Interviewer: The target is a bacterial dinitrogenase iron-molybdenum cofactor biosynthesis domain-containing protein.

Target sequence: MKVAIPIFLDRISPRLDCARKLLVLEIEKNRLVEKRELDISHWPSDEKIIQLRRMGIGQLICGGIRLEDRSGLSRFGIQVASSLYGEVDTIIKEYLSGKLNVPCCRVRKRKGRRRGCI

Starting minibinder sequence: GSPYITVLNDTAIDSKGNEHIVEILIRKISSSRYEYKVKKDGKLVARGTASSKEEAYYYAHAELIKDNGIEFESPDPYEDFLKQ

Predicted complex (target, then binder):
């Protein structure tokens, strides 16, 4: 499975939509098989999630993300772990050891109108 | 010193689904020192310093997301902020 991480130097990027570099991990049975860094600064900001789908990304690990982008990734079947921060190597360790929890979903509360995962 | 500028003013959703108004304010103290403030629903929730625009932006966003997680309505203002 391919896992994508937007990065800023040696840290996870503060947000997906400002990221200029993407780290792509190939994971097989909880083992890191391959790790490569891509320059994504030429990706249109409104097409980043389409590009993630085209690359066959199964999971995104990111910092901040727009609600619209999370909804789109969910429709593509891409799992999202958001609100991460800090050193990428620490995040990768936590992921491989199973200590990194992937939140189920985010839903805006509107006076009883909508609940649950999107 | 220079006045604070608003870098982010957005409606954001926390991990429980509640809406918040989130703000990031940054000012230049000197050529190598920036100060940031983070507000949630009008209340100051964090402040600190950084050695560059980029670090101030990174630290401010980390403060917004580290407790309850925050996802955003609006596009990232990063490129516009860097031009300043």
């Amino acid at each position: 499975m391919k896992v994508a991480i937007p990065i800023f130097l040696d840290r996870i990027s503060p947000r997906l939509d400002c990221a200029r570099k993407l780290l792509v991990l190939e994971i097989e049975k909880n083992r890191l098989v391959e790790k490569r860094e891509l320059d994504i600064s030429h990706w249109p900001s409104d097409e980043k999630i389409i590009q993630l789908r085209r690359m066959g990304i199964g999971q995104l690990i990111c910092g901040g993300i727009r609600l619209e982008d999370r909804s789109g990734l969910s429709r593509f079947g891409i799992q999202v772990a958001s609100s991460l921060y800090g050193e990428v190597d620490t995040i990768i360790k936590e992921y491989l050891s199973g200590k990194l929890n992937v939140p189920c979903c985010r839903v805006r509360k509107r006076k009883g109108r909508r609940r649950g995962c999107i | 010193g220079s006045p604070y500028i608003t870098v982010l003013n957005d409606t954001a959703i926390d991990s429980k689904g509640n809406e918040h108004i989130v703000e990031i304010l940054i000012r230049k103290i000197s050529s190598s020192r920036y100060e940031y403030k983070v507000k949630k629903d009008g209340k100051l929730v964090a402040r600190g310093t950084a050695s560059s625009k980029e670090e101030a932006y990174y630290y401010a966003h980390a403060e917004l997301i580290k407790d309850n997680g925050i996802e955003f309505e609006s596009p990232d203002p990063y490129e516009d902020f860097l031009k300043q």

All structures here are predicted, and every binding outcome is computed from them rather than measured.

What does His61Ala + Glu71Ile do to the binder in the first round?

Designer: The pair is predicted to weaken binding sharply. In the starting design, binder His61, in the first helix, rests against target Pro14 and Arg15. The binder's loop residue Glu71 forms a salt bridge with target Arg70, hydrogen-bonds to Ser82 and lies against Ile65, Leu67 and Arg106. The mutant cannot be placed reliably, and neither mutation can be blamed alone.

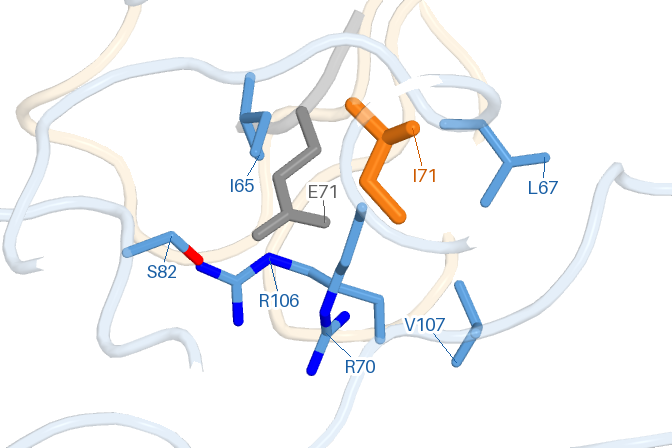
Glu71Ile is shown near target Leu67, Arg70 and Ser82, with the old side chain gray, the new one orange and target residues blue. Dashes in these pictures mark polar contacts in a single prediction; the text follows the consensus of the predictions, so the two can differ.

Interviewer: How about Ile13Thr + Ile65Val?

Designer: It underperforms the starting design in silico. Binder Ile13, on the first strand, touches target Leu67 and Arg108, whereas threonine only grazes Leu67. In the binder's first helix, Val65 keeps target Gly63 and Ser83 but loses Tyr85. Binder Glu71 also loses its hydrogen bond to target Ser82. Reduced nonpolar contact at either site could explain the decline.

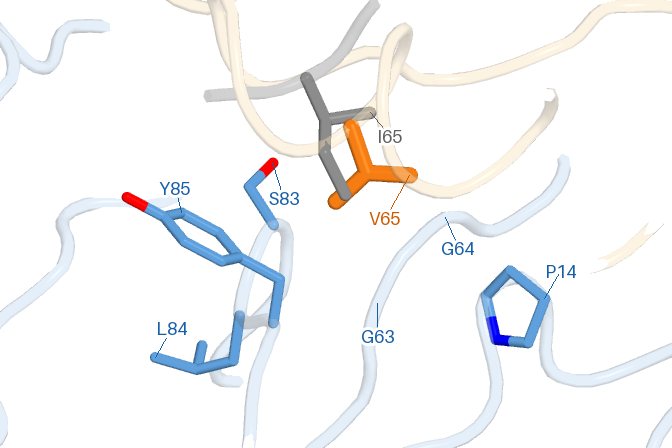
Binder Ile65Val is shown with target Gly63, Ser83 and Tyr85.

Interviewer: What comes of Leu64Ile?

Designer: It is predicted to be harmful. Neither side chain at this first-helix position holds a contact with the target, and binder Glu19 even gains a salt bridge to target Arg110. The contacts do not explain the result.

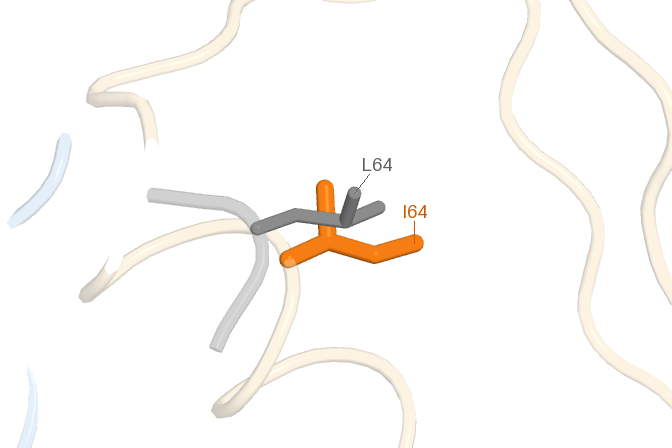
Leu64Ile is shown with no target residue near enough to draw.

Interviewer: And Ile13Thr + Glu71Val?

Designer: Together they are predicted to destabilize the complex. Binder Thr13 makes no lasting contact, and Val71 keeps only target Leu67, giving up glutamate's salt bridge and hydrogen bond. The binder shifts, and its Ile70 loses a backbone hydrogen bond to target Ser83. Either mutation may contribute.

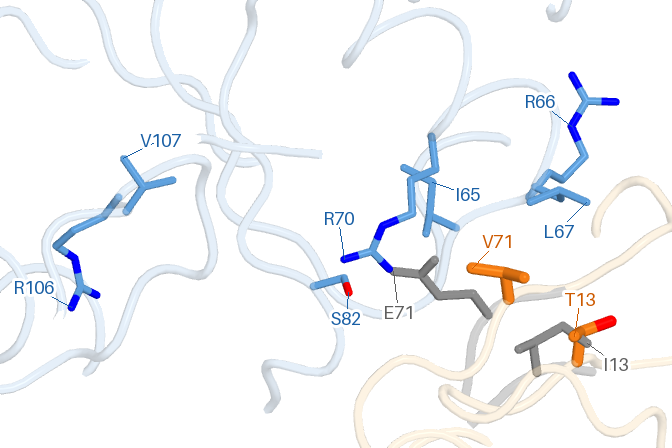
Glu71Val and Ile13Thr appear with target Leu67, Arg70 and Ser82.

Interviewer: What does Glu71Ile do alone?

Designer: It underperforms in silico, so the starting design remains the current lead. Isoleucine lies against target Ile65, Arg66, Leu67 and Arg70 but cannot make glutamate's polar bonds. The binder also moves, and its Ile13 leaves target Leu67. In this background, the new packing apparently fails to compensate. The drop is smaller than in the first round, suggesting that His61Ala adds harm of its own.

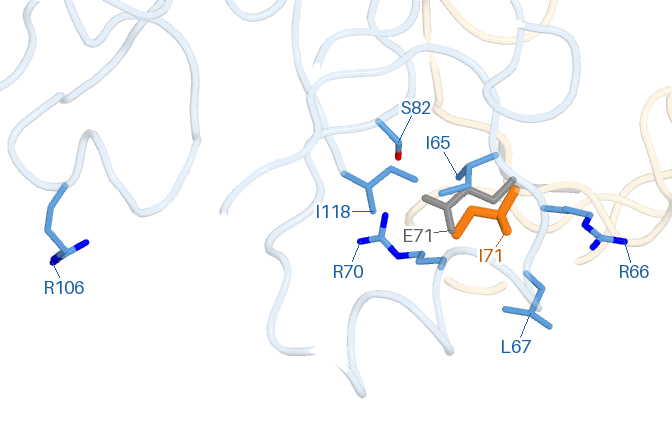
Glu71Ile is drawn among target Ile65, Arg66, Leu67 and Arg70.

Interviewer: How does Leu82Ile fare?

Designer: It is predicted to strengthen binding and becomes the current lead. Position 82, in the binder's second helix, has no persistent target contact with either residue. Elsewhere, binder Asp76 loses its backbone hydrogen bond to target Asp17 and its contact with Cys18, which offers no clear reason for the gain.

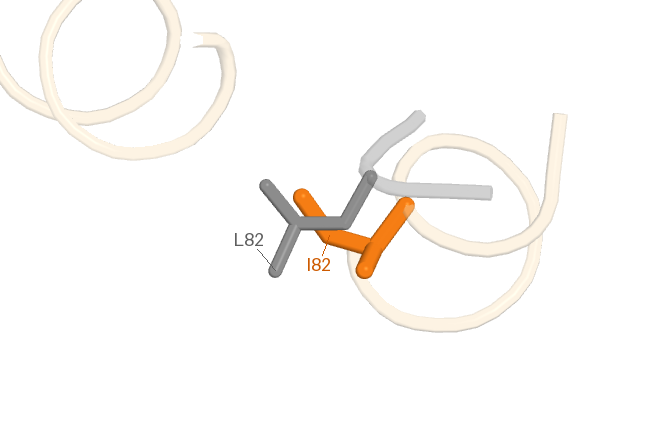
Leu82Ile appears without any target residue in drawing range.

Interviewer: What happens with Ile70Ser?

Designer: It underperforms the current lead by a wide margin in silico. In the binder's loop, Ile70 only brushes target Ser83. Serine sits against that residue, hydrogen-bonds to it and adds a backbone hydrogen bond with target Ile65. Despite further gains elsewhere, neighboring binder Glu71 loses its contacts with target Ile65 and Ser82. The loop may be rearranging unfavorably, so extra hydrogen bonds need not mean a better design.

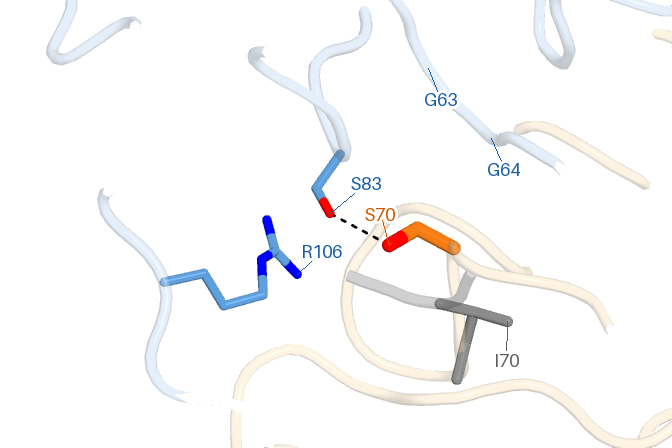
Ile70Ser is shown near target Gly63, Gly64 and Ser83, with the old binder laid onto the new pose.

Interviewer: What about His61Trp + Ser74Trp?

Designer: This pair is predicted to be very harmful. Binder His61 normally meets target Pro14 and Arg15, while the backbone of loop residue Ser74 hydrogen-bonds to that same arginine. No dependable arrangement emerges for the mutant. The large rings may crowd the area around Arg15, though their effects cannot be separated.

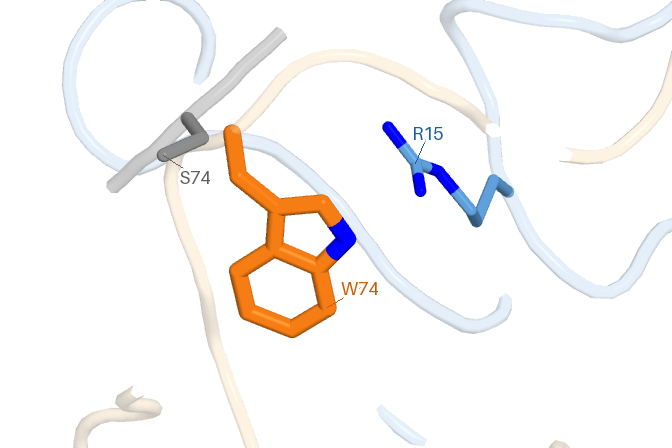
Ser74Trp is drawn beside target Arg15.

Interviewer: And the round with Phe72Gln + Tyr78Trp?

Designer: It is predicted to destabilize the complex severely. In the binder's loop, Phe72 lies against target Arg15 and Gly64 and pairs its backbone with those of Ile65 and Leu67. Binder Tyr78, in the second helix, touches target Cys18. The mutant's placement is too uncertain to assign contacts. Losing the phenyl ring may unseat the loop, or tryptophan may fit poorly.

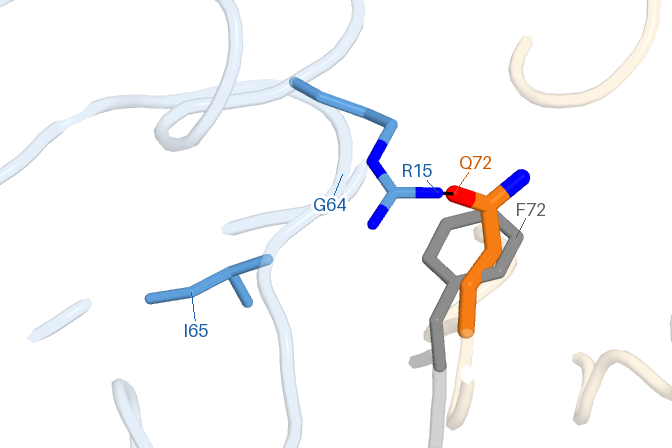
Phe72Gln appears with target Arg15, Gly64 and Ile65.

Interviewer: Where does Ile5Lys leave things?

Designer: It is predicted to weaken binding, so the current lead stays. Neither residue at this first-strand position engages the target steadily, and binder Asp76 regains its backbone bond to target Asp17. Lysine might disturb the binder's own fold, but the contacts give no answer.

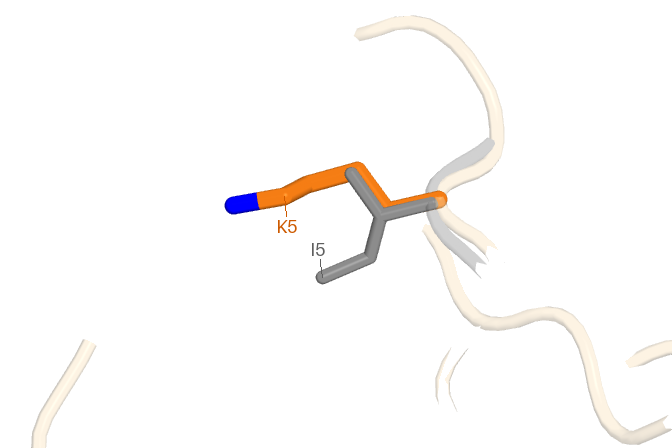
Ile5Lys is shown with the old binder laid onto the new pose and no target residue close enough to draw.

Interviewer: What is the outcome for Glu71Ile + Glu73Lys?

Designer: The pair outperforms the current lead in silico, and both loop mutations are carried forward. Binder Ile71 gives up the salt bridge to target Arg70 and the hydrogen bond to Ser82, and nestles against Leu67, Arg70 and Ile118. Binder Glu73 has a backbone hydrogen bond to target Arg66, which Lys73 merely skims. Nonpolar contact with Leu67 and Ile118 plausibly suits isoleucine. Yet Glu71Ile alone underperforms in the starting design, so the gain may depend on Lys73, on the Ile82 background or on the combination.

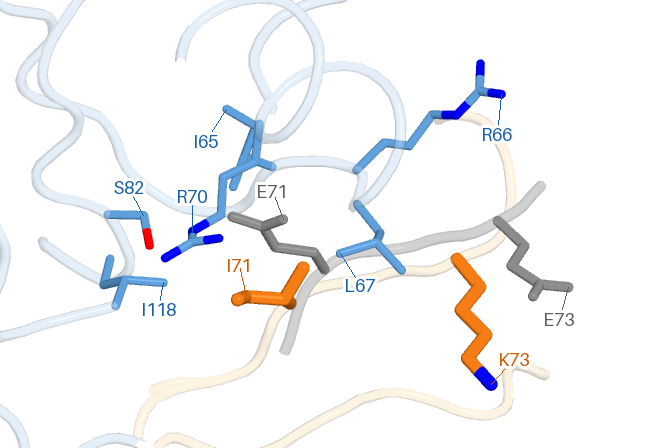
Glu71Ile and Glu73Lys are shown with target Arg66, Leu67, Arg70 and Ile118.

Interviewer: How does Ile70Ser behave in this background?

Designer: Again it is predicted to weaken binding greatly. Serine replaces a faint touch on target Ser83 with hydrogen bonds to Ser82, Ser83 and the Ile65 backbone. But the binder shifts, separating its Tyr57 from target Pro14, its Ile71 from target Ile118 and its Tyr78 from target Phe8. The local bonds seem to come at the expense of the wider fit.

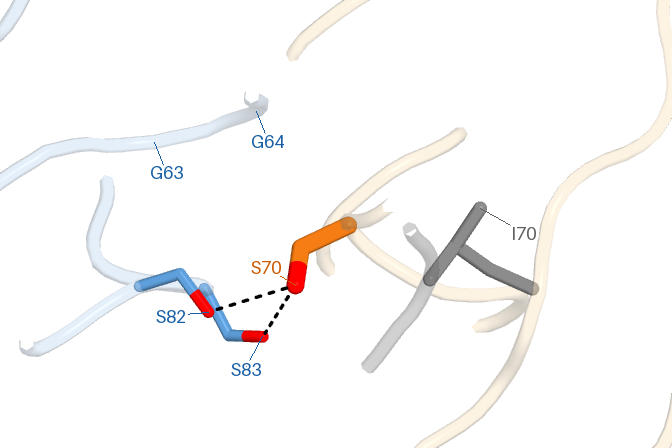
Ile70Ser appears beside target Gly63, Gly64, Ser82 and Ser83.

Interviewer: What do Ile13Phe + Ser15Glu bring?

Designer: They underperform in silico. Binder Phe13 makes fuller contact with target Leu67 than isoleucine now does, and loop residue Glu15 just reaches target Arg106, where serine has no regular partner. Binder Asp76 gains contacts, including a salt bridge to target Arg15. However, the binder's Ile71 and Tyr78 lose target Ile118 and Phe8, respectively, which may outweigh those gains.

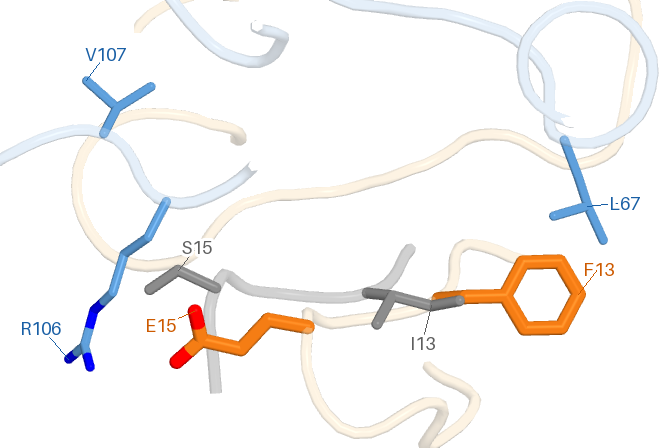
Ser15Glu and Ile13Phe are drawn with target Leu67, Arg106 and Val107.

Interviewer: And Pro75Ile?

Designer: That mutation is predicted to be highly harmful. Both residues touch target Arg66, but proline also restricts the backbone and may hold the binder's loop in shape. With isoleucine, binder Asp76 trades its hydrogen bond to the target's Cys18 backbone for other contacts, and the same Ile118 and Phe8 contacts disappear as in the previous round.

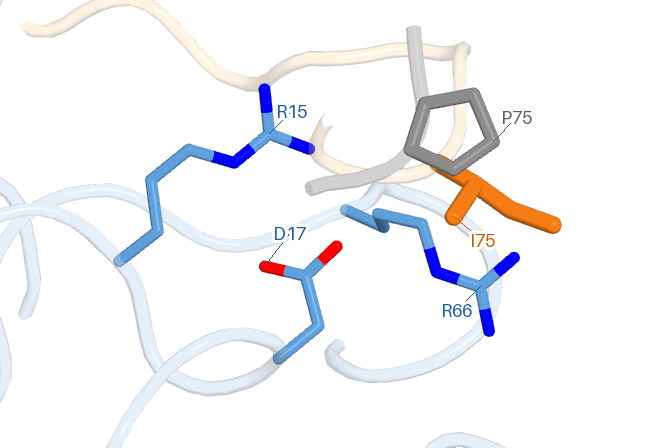
Pro75Ile is shown near target Arg15, Asp17 and Arg66.

Interviewer: What does Ala62Ile do?

Designer: It is predicted to stabilize the complex and joins the current lead. Both residues, in the binder's first helix, contact target Tyr85, and the larger nonpolar side chain may cover that ring better. This is only an inference, since contacts are also lost: binder Ile65 leaves target Tyr85, binder Ile71 leaves target Ile118, and binder Tyr58 loses its hydrogen bond to the target's Gly86 backbone.

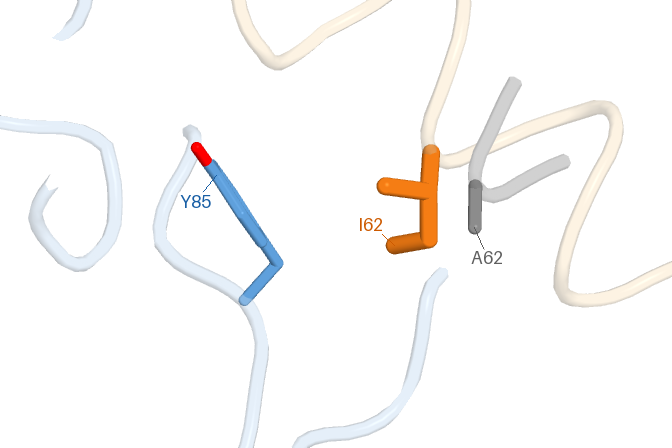
Ala62Ile is drawn next to target Tyr85.

Interviewer: How does Lys73Pro turn out?

Designer: It underperforms heavily in silico and is not kept. The binder's light touch on target Arg66 vanishes, and its Ile70 loses a backbone hydrogen bond to target Ser83. Binder Tyr58 regains target Gly86 and binder Ile71 picks up Arg66, apparently without compensating. Proline may force an unsuitable shape on this part of the loop.

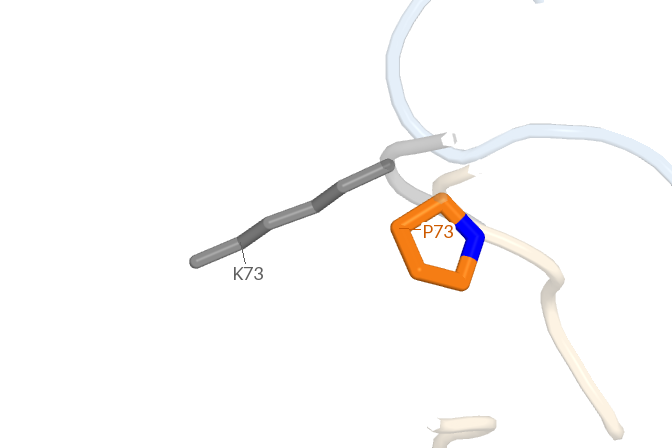
Lys73Pro appears with no target residue close enough to include.

Interviewer: Which design is best overall?

Designer: The one carrying Ala62Ile + Glu71Ile + Glu73Lys + Leu82Ile. It far outperforms the starting design in silico, and its interface is predicted with confidence.

Final sequence: GSPYITVLNDTAIDSKGNEHIVEILIRKISSSRYEYKVKKDGKLVARGTASSKEEAYYYAHIELIKDNGIIFKSPDPYEDFIKQ

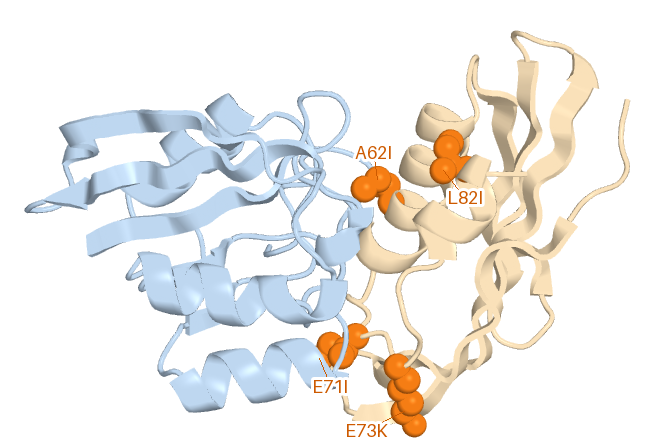
The whole final complex is shown with the target pale blue, the binder pale orange and side chains that differ from the start as orange spheres.

Interviewer: What does this target want from a binder?

Designer: The predictions favor a helix that lays aromatic and nonpolar side chains over the target's loops. Binder Tyr58 and His61 flank target Pro14, binder Ile62 and Lys66 cover target Tyr85, and binder Ile65 meets target Gly63 and Ser83. Isoleucine is preferred to alanine at position 62.

They also favor preserving the binder loop that follows. Its Phe72 rests on target Arg15 and Gly64 and bonds to the backbone of target Ile65 and Leu67, while its Ser74 and Asp76 hydrogen-bond to target Arg15 and Cys18. Binder Ile71 fits against target Leu67 and Arg70, though it is favored only alongside Lys73 and Ile82. From the second helix, aromatic Tyr78 meets target Phe8 and Cys18, and acidic Glu79 pairs with target Arg20.

In the binder, the predictions disfavor serine at 70, proline at 73 and isoleucine in place of Pro75, as well as the combinations that replace His61 or Phe72. Positions without steady contacts matter too, with Ile5, Leu64 and Ile82 each preferred to the alternative tried. Above all, they seem to favor keeping the loop's shape and the overall fit over adding polar contacts.